The target was restriction endonuclease subunit S.

Target sequence: MSKIDELIQELCPNGVEWKPLGDICISLKKGTLKQGELISDGAYPVINSGREWYGFYNSYNNEEGAFIIAARGEYAGFVSYIATKFWAGGLCYPYRSIKEDVILTKFIYYYLKNIEQSIMNVLVARGSIPAINKSDVDKIQIPIPSLPIQQEIVSILDKFTELEAELEAELEARKKQYEYYRNKLLTFKNRADT

Starting minibinder sequence: MERRVRFTEEDRERLRELQRLAIEALERARREGMSPEEKQEFIRIFGELSIATFVYSLPEPPESVVRFYRGALERIERRLRRLMRRRR

All structures and binding effects described here were inferred by computation, not observed in experiments.

The first variant was K39F/I43V/S50D, all in the binder's second helix. K39 had rested against the target's V122 and L123, I43 against those two plus S118 and I119, and S50 had hydrogen-bonded to target N114. The combination was predicted to impair binding severely and was dropped. No reliable bound arrangement emerged, so the loss could not be traced to any one replacement.

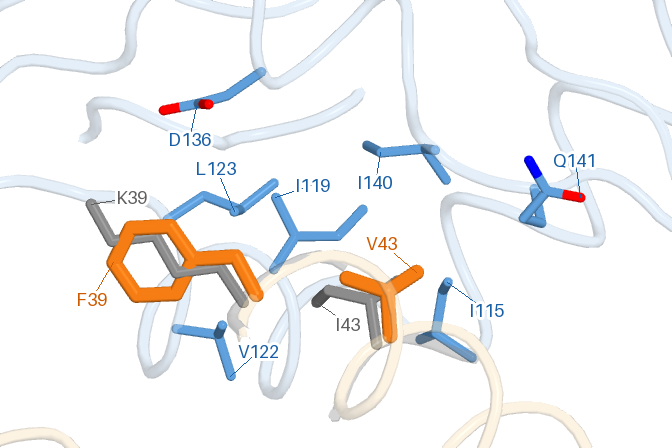
I43V and K39F overlaid on the earlier pose near target I119, V122 and L123, with old side chains gray, new ones orange and target residues blue. These views use one predicted model apiece and draw its polar contacts as dashes; the discussion ignores those that don't recur across predictions.

L58F changed a binder loop residue that lay against target I8. This variant was far inferior by the score, and the starting sequence remained the working design. The binder could not be placed with confidence, leaving no contacts to explain why the ring fared badly in this sequence.

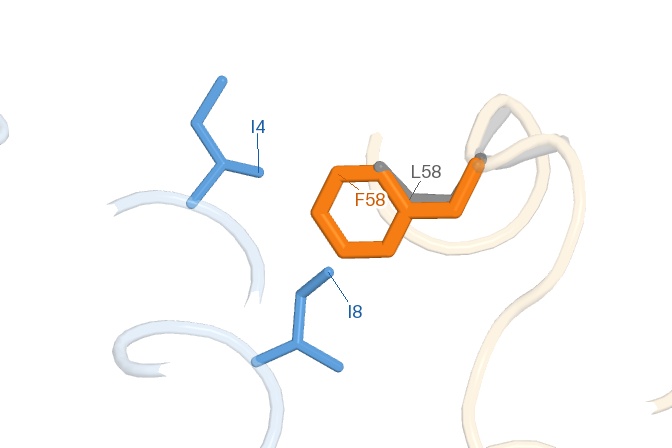
L58F overlaid on the earlier pose, beside target I4 and I8.

R44M replaced a second-helix arginine that leaned on target W18 and Q141. It was predicted to impair binding and was not kept. Methionine reached both residues, but binder E48 lost its contact with W18. The arginine's charge may have helped position that glutamate, one helical turn away.

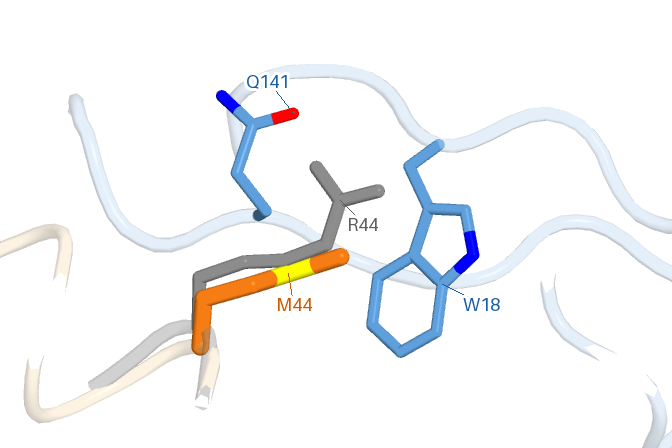
R44M with target W18 and Q141.

P61V altered a loop proline that had no consistent contact with the target. The replacement was predicted to improve binding and entered the working design. Valine only grazed target I8, while binder R30 came near the similarly charged target R126. A little extra hydrophobic contact or a less constrained loop might account for the gain.

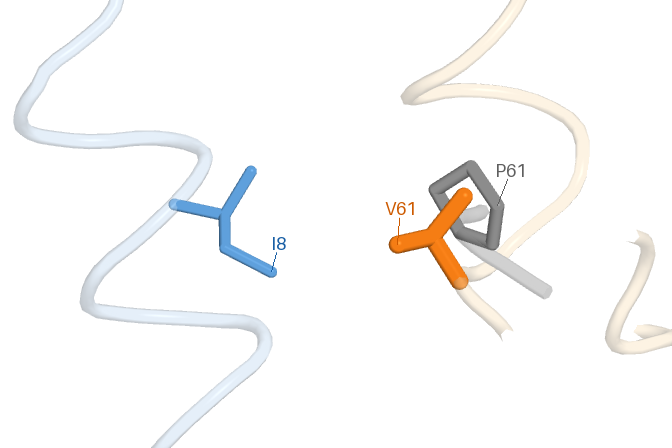
P61V beside target I8.

Next came R30K/F68A/A72F/R87F. In the first helix, R30 had hydrogen-bonded to the backbone of target N121, close to R126. In the third, F68 had covered target C12 and N14, while A72 had no lasting partner, nor did R87 in the tail. The variant was superior by the score, and all four replacements were carried forward. K30 kept the hydrogen bond without the close approach to R126, A68 only brushed target C12 and P13, F72 settled against P13, and F87 stayed free. Reduced repulsion and the relocated aromatic ring were both plausible contributors, but neither was tested alone.

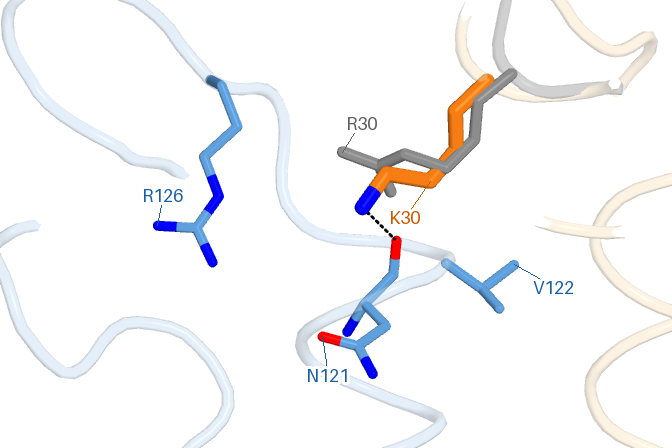
R30K with target N121, V122 and R126.

Q40E changed a second-helix glutamine that hydrogen-bonded to the target backbone at D136 and I140 and lay against K139. Predicted binding was greatly impaired, so glutamine stayed. No dependable pose was found. Glutamate has nearly the same shape, but it lacks the amide's hydrogen-bond donor and would put a negative charge near D136, either of which could explain the loss.

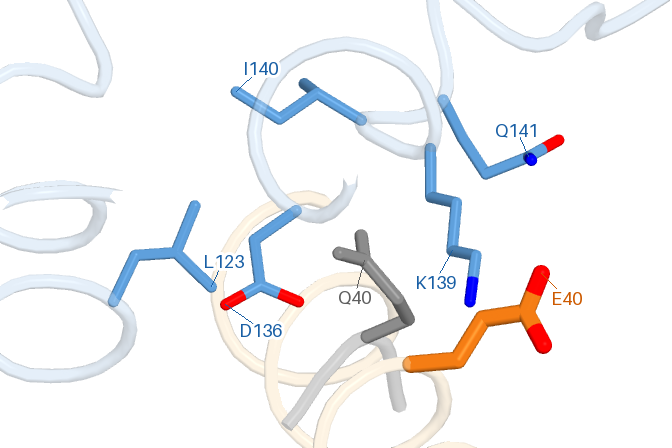
Q40E among target D136, K139 and I140.

K30Q/R44L/F72I involved the binder's contacts with the target's N121 backbone, W18 and P13, respectively. It was inferior by the score and was set aside. Each new residue kept its predecessor's partner, so the contacts did not explain the decline, although it echoed the earlier result of removing R44.

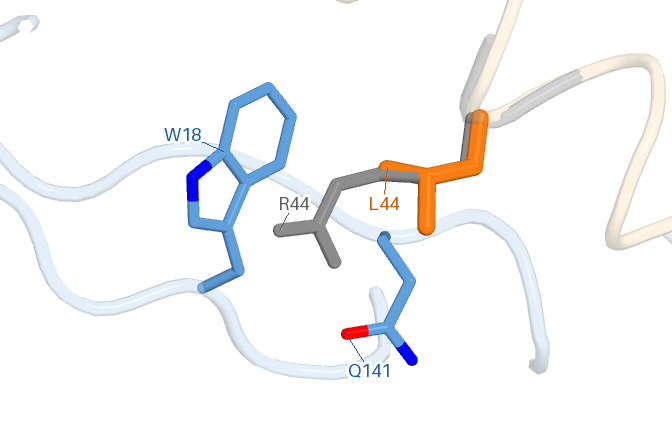
R44L with target W18 and Q141.

I43F replaced the isoleucine nestled among target S118, I119, V122 and L123. This was predicted to impair binding heavily, and I43 was retained. The model gave no trustworthy placement, possibly because a rigid ring was too large for the space isoleucine filled.

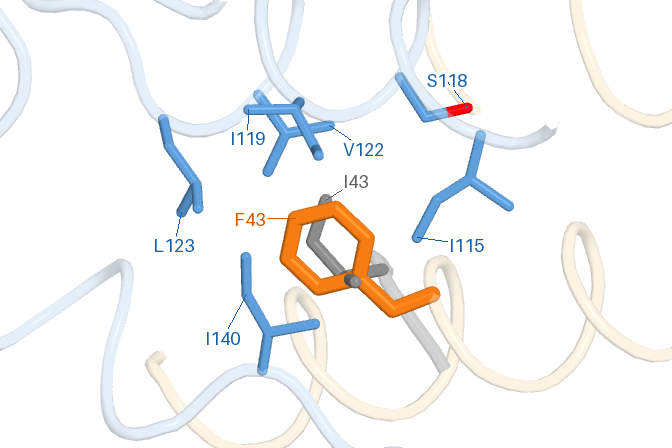
I43F among target S118, I119, V122 and L123.

In K39I/P62H/F72Y, the original lysine had contacted target V122 and L123, the loop proline had skimmed D5, and the phenylalanine had rested on P13. By the score, the variant was far inferior, leaving the working design unchanged. The binder adopted a different pose, with I39 against target L167, E170 and L171 and neither H62 nor Y72 engaged. A hydrophobic residue at 39 may have favored this other surface.

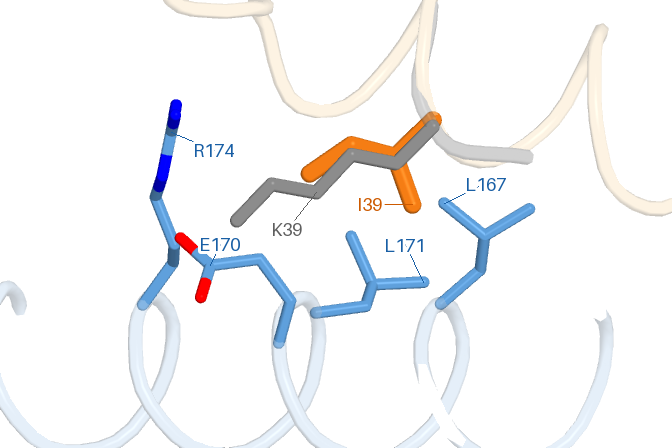
K39I near target L167, E170 and L171, with the old binder overlaid on the new pose.

L58F/V65S/G71R combined a loop replacement with two in the third helix. L58 had touched target I4 and I8, V65 had touched I8, and G71 had no regular partner. Together they were predicted to improve binding, and this became the working design. F58 lay against I4 and I8, S65 made only glancing contact with target I8 and Q9, and R71 remained unengaged. Binder Y69 gained side-chain contact with I8 and a hydrogen bond to its backbone, losing one to the backbone of target L11. Since L58F alone had fared so badly in the starting sequence, context apparently mattered: the smaller residue at 65, or earlier changes such as P61V, may have made room for the ring.

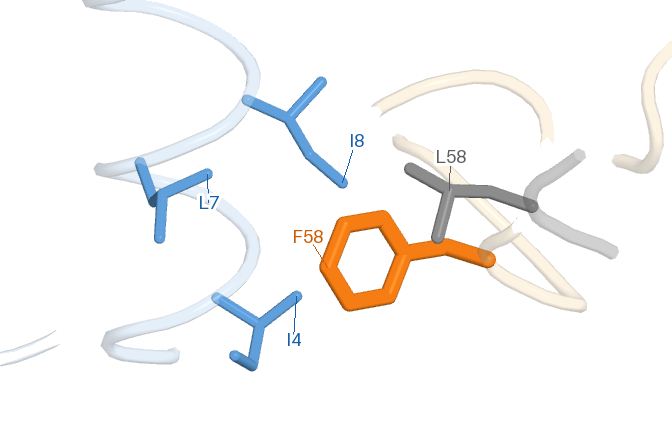
L58F with target I4, L7 and I8.

K39Y changed only the lysine lying across target V122 and L123. It was predicted to impair binding sharply and was discarded. The binder again relocated, with Y39 contacting target L167, E170, L171 and R174 and hydrogen-bonding to E170 and R174. Lysine probably suited the original site by offering a flexible hydrocarbon stem with a charged tip that could stay in water.

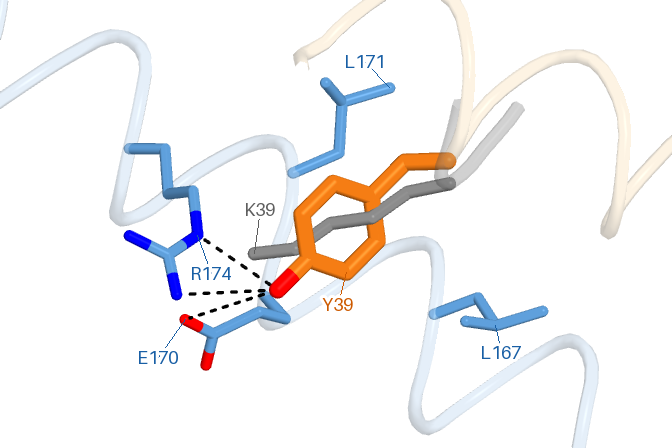
K39Y near target L167, E170, L171 and R174, with the old binder overlaid on the new pose.

S50V replaced the serine hydrogen-bonded to target N114. The result was far inferior by the score, so serine stayed. In a shifted pose, V50 met target I156 and L157, and binder F54 traded target L11 for I153. Binder F42 and I43 also lost target V122 and L123, respectively. The small hydroxyl side chain likely helped hold the helix in register.

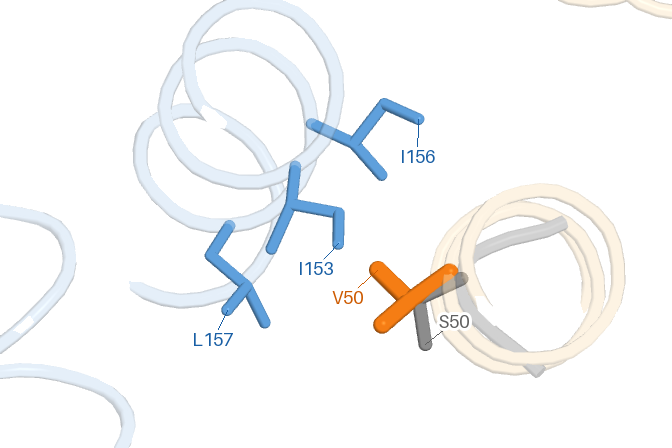
S50V near target I153, I156 and L157, with the old binder overlaid on the new pose.

I23N/A52L/P62Y/F72L changed two helical residues without stable target contacts, along with P62, which sat against target D5, and F72, which sat against P13. Predicted binding was essentially unchanged, and the variant was not adopted. N23 and L52 stayed out of contact, Y62 reached target M1 as well as D5, and L72 kept P13. Binder F46 and E48 picked up target V122 and P13, respectively, but the added contacts brought no net benefit.

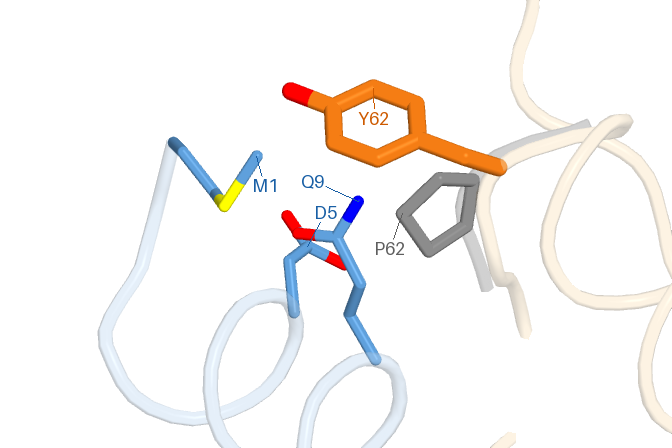
P62Y with target M1, D5 and Q9.

P36D replaced a proline early in the second helix that had no persistent target partner. The variant was comparable by the score, and proline remained. The aspartate sat near the similarly charged target D136, so any repulsion was presumably weak or offset.

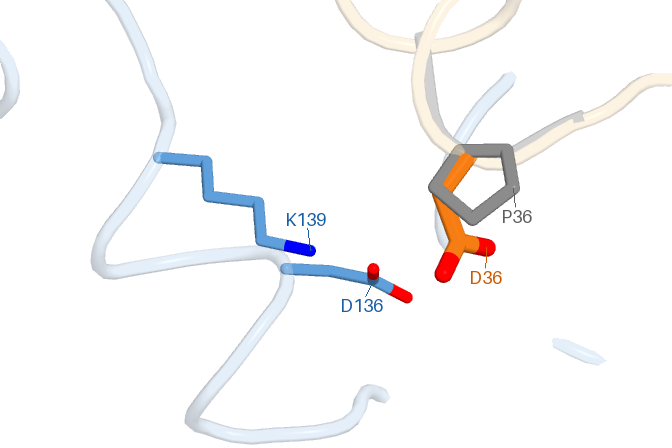
P36D near target D136 and K139.

L26E/E48W/Y69V spanned all three helices. L26 had contacted target V122, E48 had contacted W18, and Y69 had lain against I8 and C12 while hydrogen-bonding to their backbones. A large impairment of binding was predicted, and none of the three was kept. E26 and W48 retained their partners, but V69 scarcely reached I8. Binder F42, F54 and F58 lost contacts, while M34, S65 and F72 gained some. Losing the tyrosine's hydrogen bonds and placing a charge beside V122 were both possible causes.

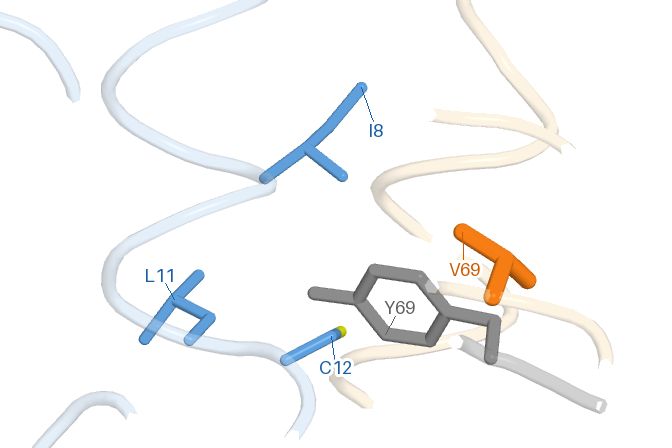
Y69V with target I8, L11 and C12.

K39L/R44E/F46L/F72R replaced residues that had touched target V122 and L123 (from K39), W18 (R44), S118 (F46) and P13 (F72). It proved far inferior by the score and was dropped. The binder sat elsewhere, with L39 on target E170, L171 and R174, L46 on F160, L163 and E164, and E44 and R72 unengaged. The move resembled those seen with other replacements of K39, though all four changes could have contributed.

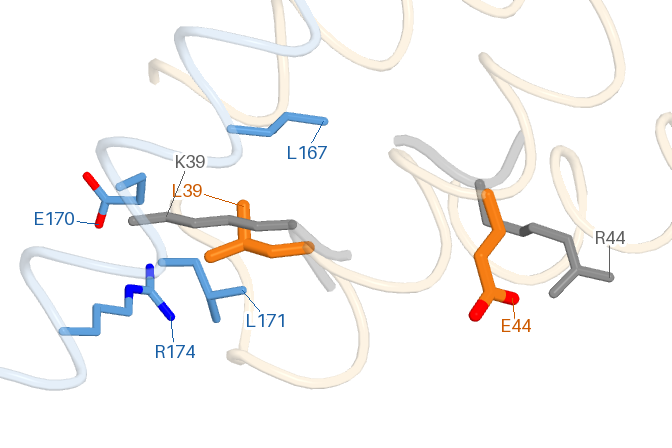
K39L and R44E with target L167, E170, L171 and R174, the old binder overlaid on the new pose.

In E2Y/F42V/S50L/S65T, E2 near the binder's N-terminus had grazed target Q9, F42 had rested on V122, S50 had hydrogen-bonded to N114, and S65 had brushed I8 and Q9. The set was predicted to impair binding greatly and was not carried forward. As the pose shifted, Y2 lost contact, V42 hardly reached V122, L50 lay against target Y111 and N114 without the hydrogen bond, and T65 met I8. Binder L26 left V122, and K30 and Y69 lost their hydrogen bonds to target N121 and I8. As with S50V, removing the hydroxyl at 50 may have contributed.

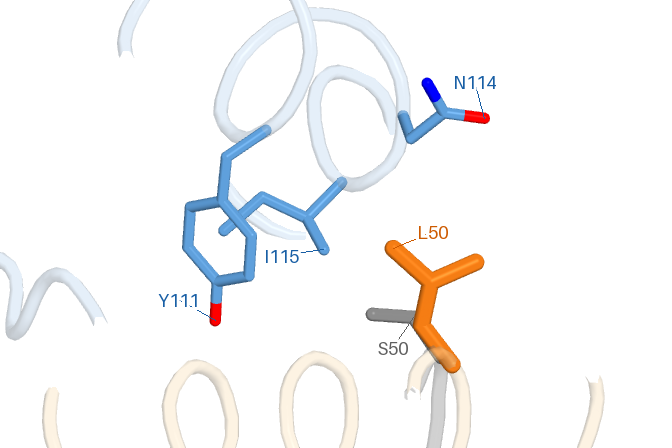
S50L with target Y111, N114 and I115.

The best design overall carried R30K/L58F/P61V/V65S/F68A/G71R/A72F/R87F. It was far superior to the start by the score, and its interface was modelled with confidence.

Final sequence: MERRVRFTEEDRERLRELQRLAIEALERAKREGMSPEEKQEFIRIFGELSIATFVYSFPEVPESSVRAYRRFLERIERRLRRLMRRFR

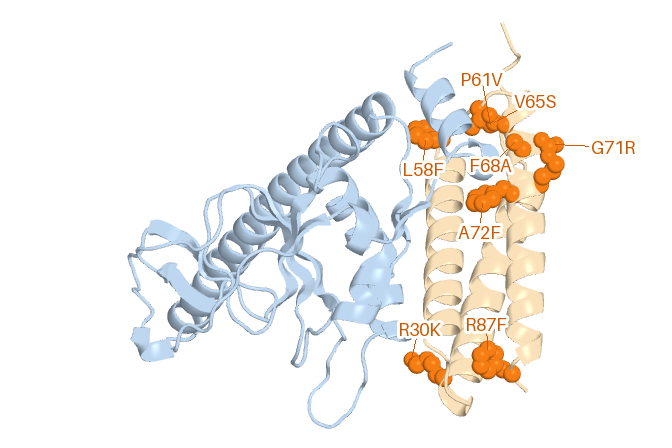
The whole final complex, with the target pale blue, the binder pale orange and side chains that differ from the start as orange spheres.

For this target, the predictions favored preserving the binder's second helix: lysine at 39 across target V122 and L123, a neutral amide at 40 for the D136 and I140 backbone, isoleucine at 43 in the mostly hydrophobic patch around I119, arginine at 44 on W18, and a small hydroxyl at 50 for N114. Each preference had support from a single replacement. Binder L26 and F42 added nonpolar cover for target V122, and K30 bonded to the N121 backbone, although these were only changed in combinations.

Along the target's N-terminal stretch, the favored design surrounded I8 with hydrophobic binder residues V55, F58 and V61, set F54 against L7 and L11, used Y69 for both packing and backbone hydrogen bonds, and placed a nonpolar residue at 72 on P13. Binder R4 and R75 supplied polar links to target D5 and N14. The predictions argued against hydrophobic or aromatic replacements at 39, an acid at 40, a ring at 43, and giving up R44 or S50. Phenylalanine at 58 appeared in a favored design only alongside other replacements.